The target is the YgiT-type zinc finger domain-containing protein.

Target sequence: MTCALCGGQTTQRRVKKQHWFHKQLYVIEDVPAEVCLECGERYFHAKVLDQIDRLLATEHLVKAHLQVEVVSLPQVAVVM

Starting minibinder sequence: MKKLLKKLDKNYFATAEPYGYYMRAKEENGNIVLEFGEYDEDKSKYRDPKGSFVIKSSMSDKEIEKVIKKFKKSFKNFLLKKRSQ

Here is the predicted structure of the unmutated complex.
């Protein structure tokens, strides 16, 4: 397909997707996406997102648990 | 109209990452409505469209091509504006 951002050609790939669901962050492996060869923009079909949501809403196999630090960048660019 | 809707689906009705945006087509009262806007991934929700375009059954193929072209251009401008931060 044609990239909506840059007009370049996309190609179908399987990627790792960081996906939010009910205030939790998941890493979903082997997600089909259209990836722009020029700018790298990734496009996911709505059916794929629906499939991920259905998977996460039911009992599913967990491959691993990752601990992820959530840190704030100090607001040095704002004069307070 | 159903053939056109299938072709539009094959041409990518999807959310763009990383900013959580959507573009889609839907049938409404015998018309095709093209929409784009913000997608809330956490809640699996399409927020109110930021742009909406109508393809009527009375339109010629050339009129339809113009609407699709305007839709794609408008969506591109929306993405660029959001990414300019």
């Amino acid at each position: 397909m044609t990239c909506a951002l840059c007009g370049g050609q996309t190609t179908q790939r399987r990627v790792k997707k960081q996906h939010w669901f009910h205030k939790q962050l998941y890493v979903i492996e082997d997600v089909p996406a259209e990836v722009c060869l020029e700018c790298g923009e990734r496009y996911f079909h709505a059916k794929v997102l629906d499939q991920i949501d259905r998977l996460l809403a039911t009992e599913h196999l967990v491959k691993a648990h990752l601990q992820v630090e959530v840190v704030s960048l100090p607001q040095v660019a704002v004069v307070m | 109209m159903k053939k056109l809707l299938k072709k539009l689906d094959k041409n990518y009705f999807a959310t763009a990452e990383p900013y959580g945006y959507y573009m889609r087509a839907k049938e409404e009262n015998g018309n095709i409505v093209l929409e784009f806007g913000e997608y809330d991934e956490d809640k699996s929700k399409y927020r109110d469209p930021k742009g909406s375009f109508v393809i009527k059954s009375s339109m010629s193929d050339k009129e339809i091509e113009k609407v699709i072209k305007k839709f794609k251009k408008s969506f591109k401008n929306f993405l660029l504006k959001k990414r300019s931060q």

All structures and binding effects described here are computed, not measured.

## Variant 1: F13V

What happens when F13V shrinks an aromatic side chain in the binder's first strand?

Prediction: The variant ranks higher than the starting design and becomes the baseline. Phe13 only grazes target Phe44, His45 and Ala46, whereas Val13 forms a backbone hydrogen bond with Phe44 and rests against Leu49. Binder Asn11 also gains a backbone bond to Ala46. A compact, β-branched residue probably helps the backbones pair.

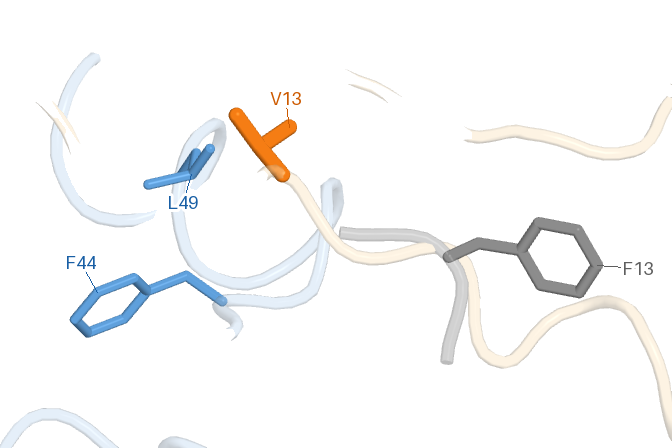
F13V, with the old binder overlaid on the new pose, shows the old side chain in gray, the new in orange, and target Phe44 and Leu49 in blue. Here and below, any dashes link polar atoms that lie close in one sampled model; the text follows the consensus of the predictions, so the two can differ.

## Variant 2: E41F

How does E41F, replacing a charge with an aromatic ring in a binder loop, fare?

Prediction: It is predicted to bind far more weakly. Binder Glu41 forms a salt bridge with target Lys17 and hydrogen bonds with His19 and the Trp20 backbone. A phenyl ring can supply none of these, which may be why no reliable pose emerges. Glu41 stays.

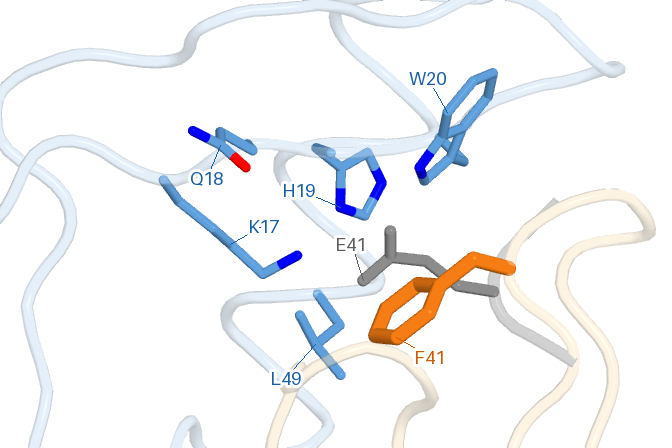
E41F is shown with target Lys17, Gln18, His19, Trp20 and Leu49.

## Variant 3: A14E

What follows when A14E adds a charge to the binder's first strand?

Prediction: The variant ranks far worse, leaving the baseline unchanged. Ala14 lies against target Tyr43, but the glutamate variant cannot be placed with confidence. A carboxylate may be unwelcome beside that ring and the target's own Glu41.

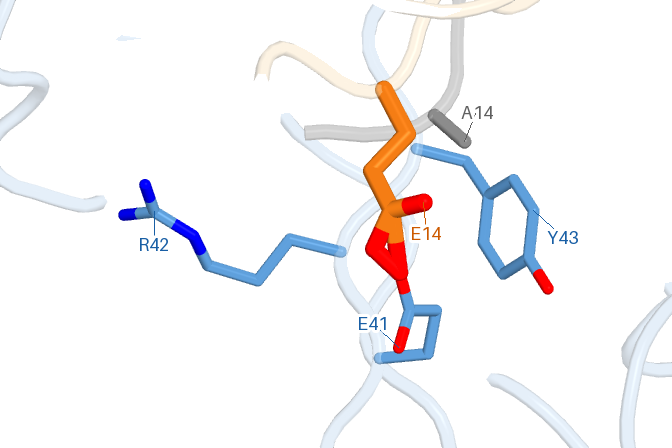
A14E appears beside target Glu41, Arg42 and Tyr43.

## Variant 4: L79V

How does shortening a side chain in the binder's second helix with L79V affect the ranking?

Prediction: This substitution ranks better and is carried forward. Leu79 touches target Ala4 and Leu5, while Val79 reaches only Leu5. Elsewhere, binder Phe75 gains contact with Leu5, and binder Glu41 and Asp42 with target Trp20. The smaller residue may let the surfaces settle together.

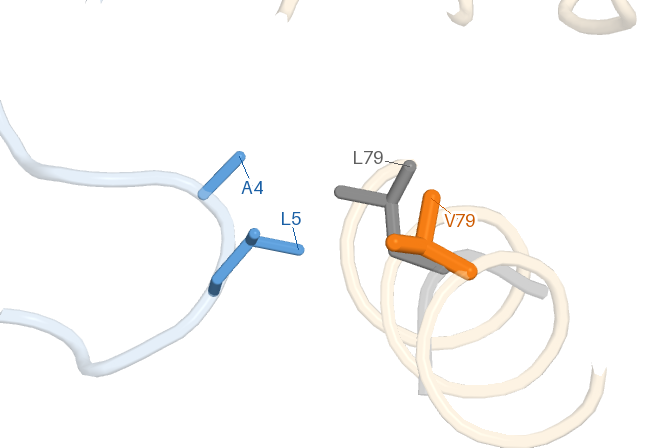
L79V is shown with target Ala4 and Leu5.

## Variant 5: E41N

What does E41N, a shorter, neutral but still polar choice, do in the binder loop?

Prediction: It is expected to reduce affinity sharply and is dropped. Asn41 merely brushes target Trp20, losing the Lys17 salt bridge and glutamate's hydrogen bonds. Neighboring Asp42 lets go of target His22, although binder Ser44 gains a bond to the Trp20 backbone. Polarity apparently cannot replace glutamate's reach and charge.

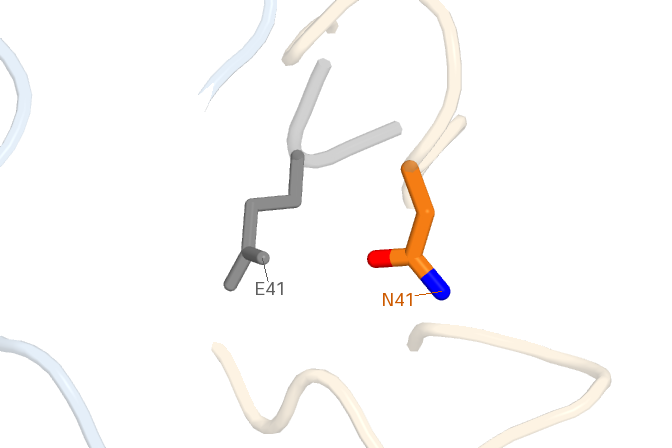
E41N is shown with the old binder overlaid on the new pose.

## Variant 6: M23L

Where does M23L, a hydrophobic exchange in the binder's second strand, rank?

Prediction: It ranks about level with the baseline, so Met23 remains. Methionine sits against target Ala4, which leucine scarcely reaches, and binder Asp42 loses contact with target Trp20. These small packing differences seem to matter little.

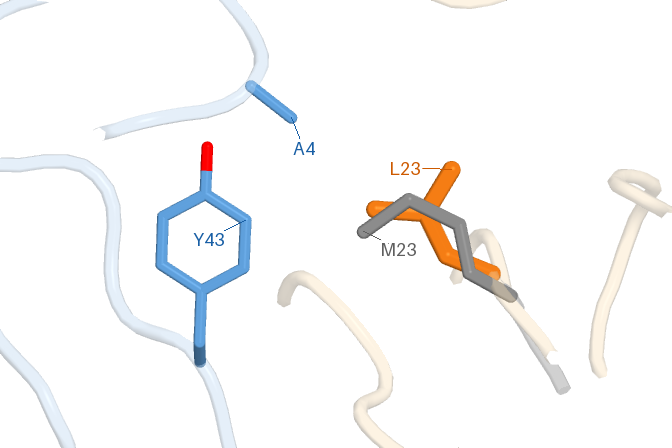
M23L appears with target Ala4 and Tyr43.

## Variant 7: N11Q

What comes of N11Q, which lengthens an amide side chain just before the binder's first strand?

Prediction: The substitution is predicted to weaken binding greatly and is not kept. Asn11 shares a backbone hydrogen bond with target Ala46; Gln11 loses it and only skims His45. Because that bond joins main chains, the side chain probably acts indirectly, through the loop's shape.

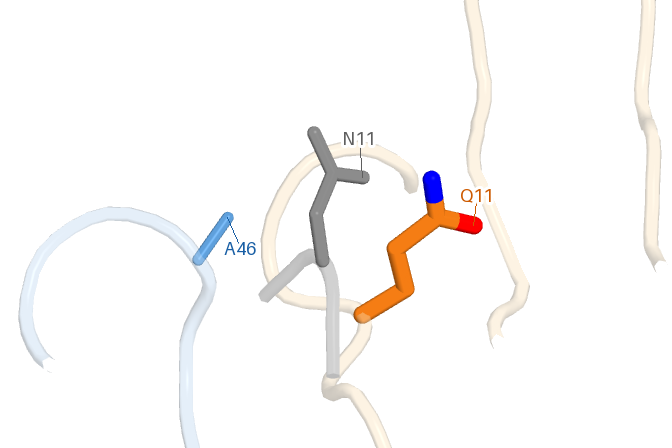
N11Q is shown beside target Ala46.

## Variant 8: N11F and R83K

How do N11F in that binder loop and R83K in the second helix fare together?

Prediction: The pair ranks far lower, and the baseline stands. Phe11 loses the bond to target Ala46 and finds no lasting contact, while binder Asp42 leaves target Trp20. Lys83 preserves arginine's salt bridge with target Glu41. Position 11 is the likelier cause, as N11Q suggests, though neither substitution is tested alone.

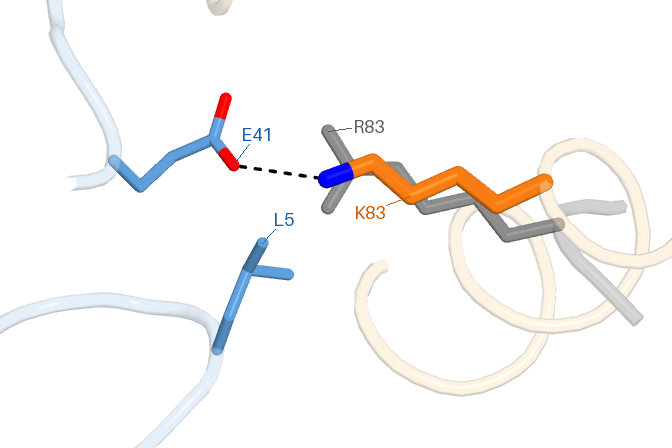
R83K is shown with target Leu5 and Glu41.

## Variant 9: T15A

What is the effect of T15A, which trims the loop residue after the binder's first strand?

Prediction: The variant is predicted to bind more weakly, so Thr15 stays. Threonine leans on target Phe44; alanine gives this up and makes a backbone hydrogen bond to target Glu41. That bond apparently does not compensate for uncovering the ring.

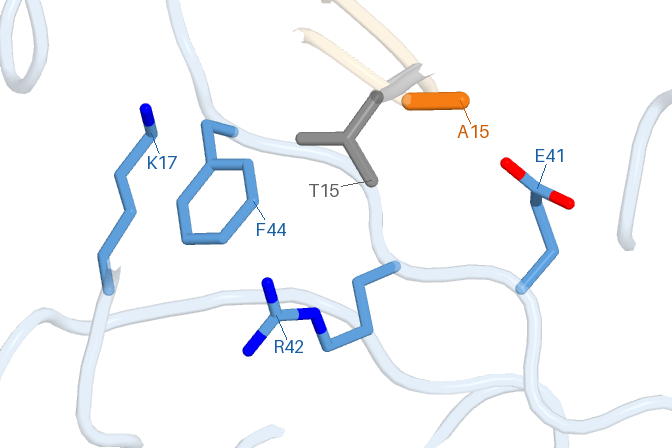
T15A appears among target Lys17, Glu41, Arg42 and Phe44.

## Variant 10: A14I and Y39F

What results from combining A14I in the binder's first strand with Y39F in its third?

Prediction: Together they are expected to enhance affinity, and both join the baseline. Ile14 keeps alanine's contacts with target Glu41 and Tyr43 and extends to Leu5. Phe39, like tyrosine, meets target Leu49. Binder Asp9 gains contact with target Met1, while Asp42 loses Trp20. Fuller hydrophobic packing at position 14 is a plausible explanation, but the substitutions' contributions cannot be separated.

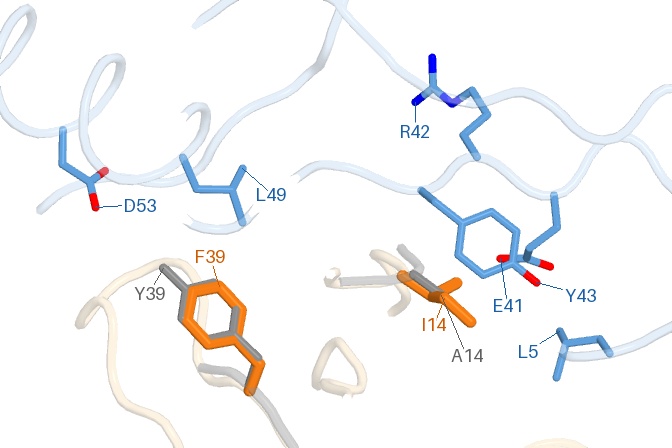
A14I and Y39F are shown with target Leu5, Glu41, Arg42, Tyr43, Leu49 and Asp53.

## Variant 11: E41L and K76L

How does the binder respond when E41L in a loop and K76L in the second helix exchange charges for leucines?

Prediction: It ranks far worse, and neither is retained. In the baseline, binder Glu41 pairs with target Lys17, while Lys76 touches target Leu5 and hydrogen-bonds to its backbone. Leucine side chains cannot make these polar interactions. No dependable pose is found, but the earlier position 41 variants suggest that losing glutamate could suffice.

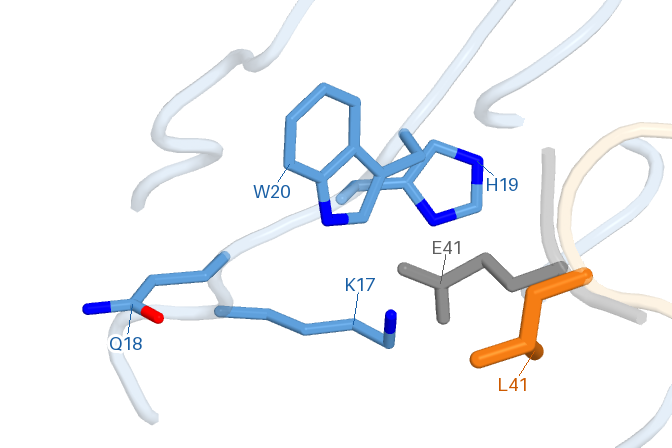
E41L appears with target Lys17, Gln18, His19 and Trp20.

## Variant 12: D42G and V79K

What happens when D42G removes a binder loop side chain and V79K adds a charge to the second helix?

Prediction: The combination is predicted to weaken binding severely and is set aside. Asp42 normally hydrogen-bonds to the backbone of target His22 and Lys23, and Val79 touches Leu5. The variant's pose is uncertain. Glycine may loosen the loop, lysine may suit the hydrophobic contact poorly, or both.

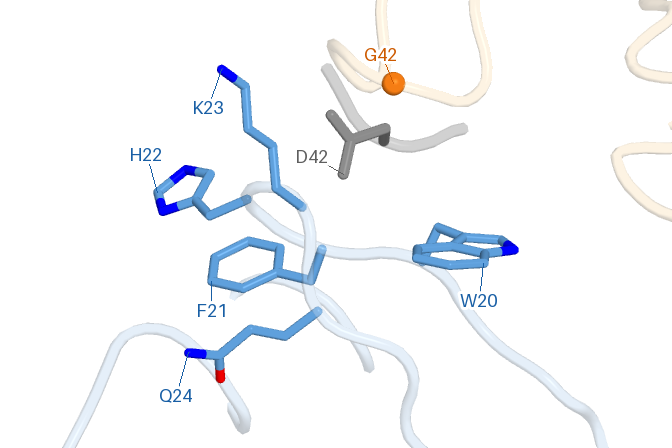
D42G, overlaid on the earlier design's pose, is shown with target Trp20 through Gln24.

## Variant 13: T15N

Where does T15N, placing an amide just after the binder's first strand, rank?

Prediction: It ranks higher and enters the baseline. Asn15 maintains threonine's contact with target Phe44, which alanine loses. Binder Asp9 trades its contact with target Met1 for a hydrogen bond to His45. The contacts at position 15 alone do not explain the gain.

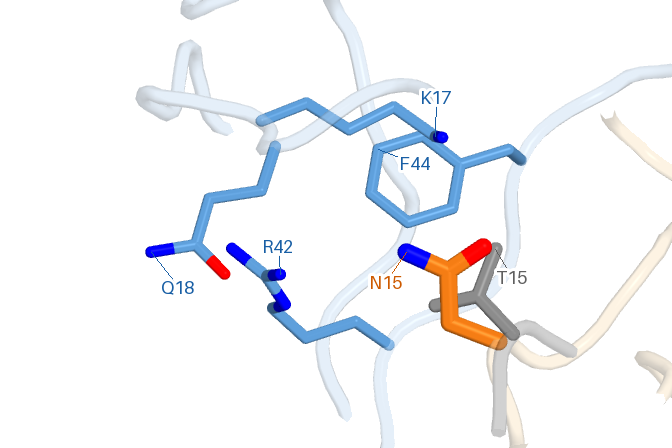
T15N appears with target Lys17, Gln18, Arg42 and Phe44.

## Variant 14: F75M

What does F75M do by replacing a ring with a flexible chain in the binder's second helix?

Prediction: It is expected to reduce affinity, so Phe75 remains. Phenylalanine covers target Ala4, whereas methionine makes no consistent target contact. The broad, rigid ring probably holds this small hydrophobic surface better.

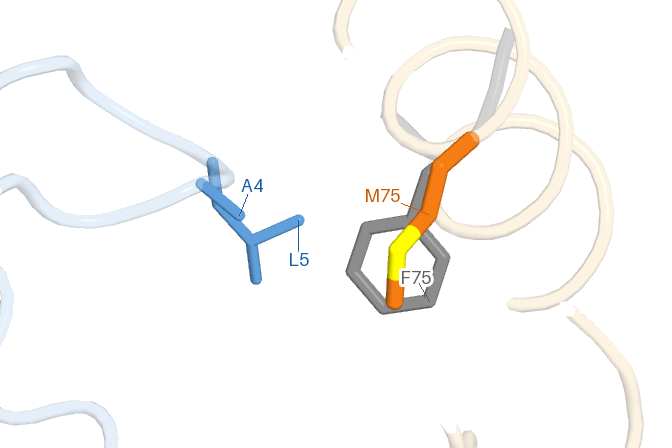
F75M is shown beside target Ala4 and Leu5.

## Variant 15: Y12P and V13I

How do the adjacent substitutions Y12P and V13I fare in the binder's first strand?

Prediction: The variant ranks far lower and is discarded. Tyr12 spans target Met1, Glu34, Tyr43, Phe44 and His45; proline retains only Tyr43. Binder Asp9 also loses His45, and Met23 loses Tyr43. Ile13 preserves valine's contacts, so proline, small and poorly suited to strands, is the likelier cause, though it is not tested alone.

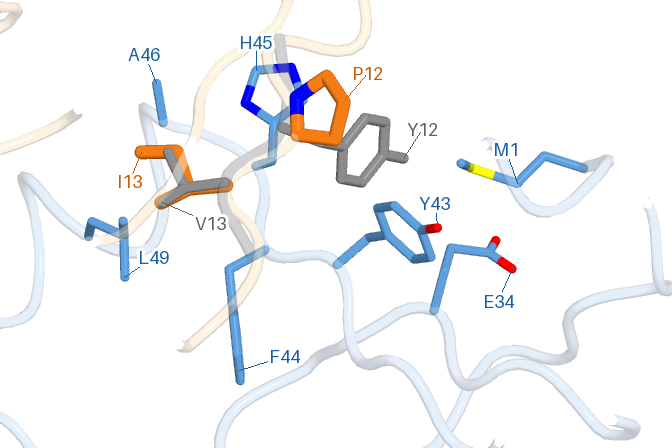
Y12P and V13I appear with target Met1, Glu34, Tyr43 through Ala46, and Leu49.

## Variant 16: N15W and E41Y

What follows when N15W and E41Y put large aromatics into two binder loops?

Prediction: This variant is predicted to bind much more weakly, and the baseline holds. Trp15 keeps target Phe44 and adds Lys17, His19 and Leu49, while binder Glu17 bonds to Trp20. However, Tyr41 retains only packing against Trp20, binder Asp42 releases His22, and Phe39 loses Leu49. The added contacts seem unable to offset the disrupted polar network.

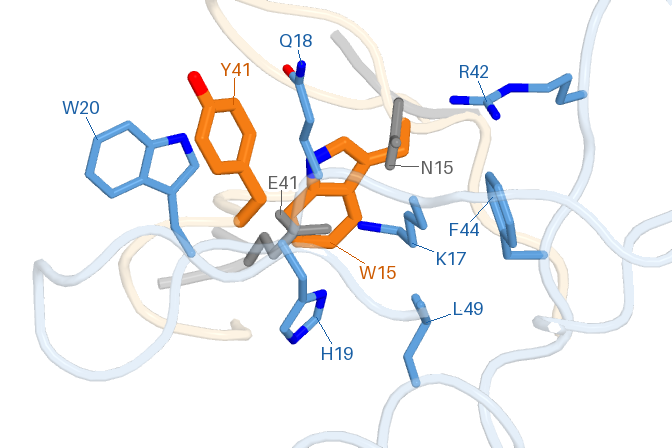
N15W and E41Y are shown with target Lys17 through Trp20, Arg42, Phe44 and Leu49.

## What the predictions favor

Variant 13 is the best overall, carrying F13V, A14I, T15N, Y39F and L79V. It is predicted to bind far more tightly than the starting design, with a confidently modelled interface.

Final sequence: MKKLLKKLDKNYVINAEPYGYYMRAKEENGNIVLEFGEFDEDKSKYRDPKGSFVIKSSMSDKEIEKVIKKFKKSFKNFVLKKRSQ

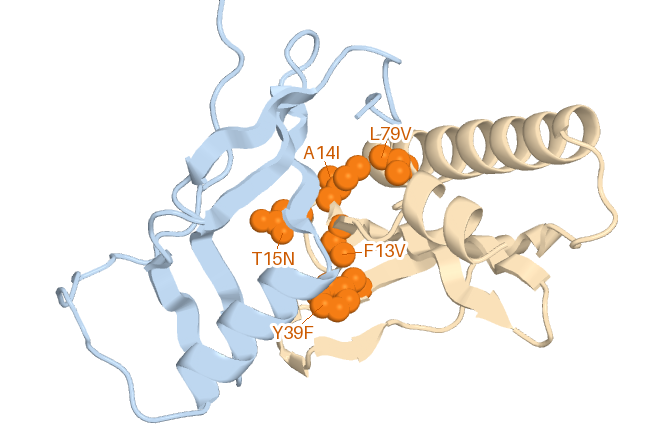
The final complex shows the target in pale blue, the binder in pale orange, and side chains that differ from the start as orange spheres.

The predictions favor a binder whose residues 11 to 15 lie along target Tyr43 to Ala46. This stretch does best with asparagine at 11, a broad tyrosine at 12, a compact valine at 13, and a modest polar side chain at 15 that reaches Phe44. Hydrophobic Ile14 and Phe39 are favored as a pair.

Binder Glu41 appears to be the polar anchor, engaging target Lys17, His19 and Trp20, while Asp42 holds the backbone of His22 and Lys23. Against target Ala4 and Leu5, the binder's helix does best with an aromatic ring at 75 and a small hydrophobic residue at 79.

The predictions argue against neutral replacements for binder Glu41, larger residues at 11, negative charge at 14, alanine at 15 and methionine at 75. Proline at 12, glycine at 42 and lysine at 79 also look unfavorable, though that evidence comes only from paired substitutions.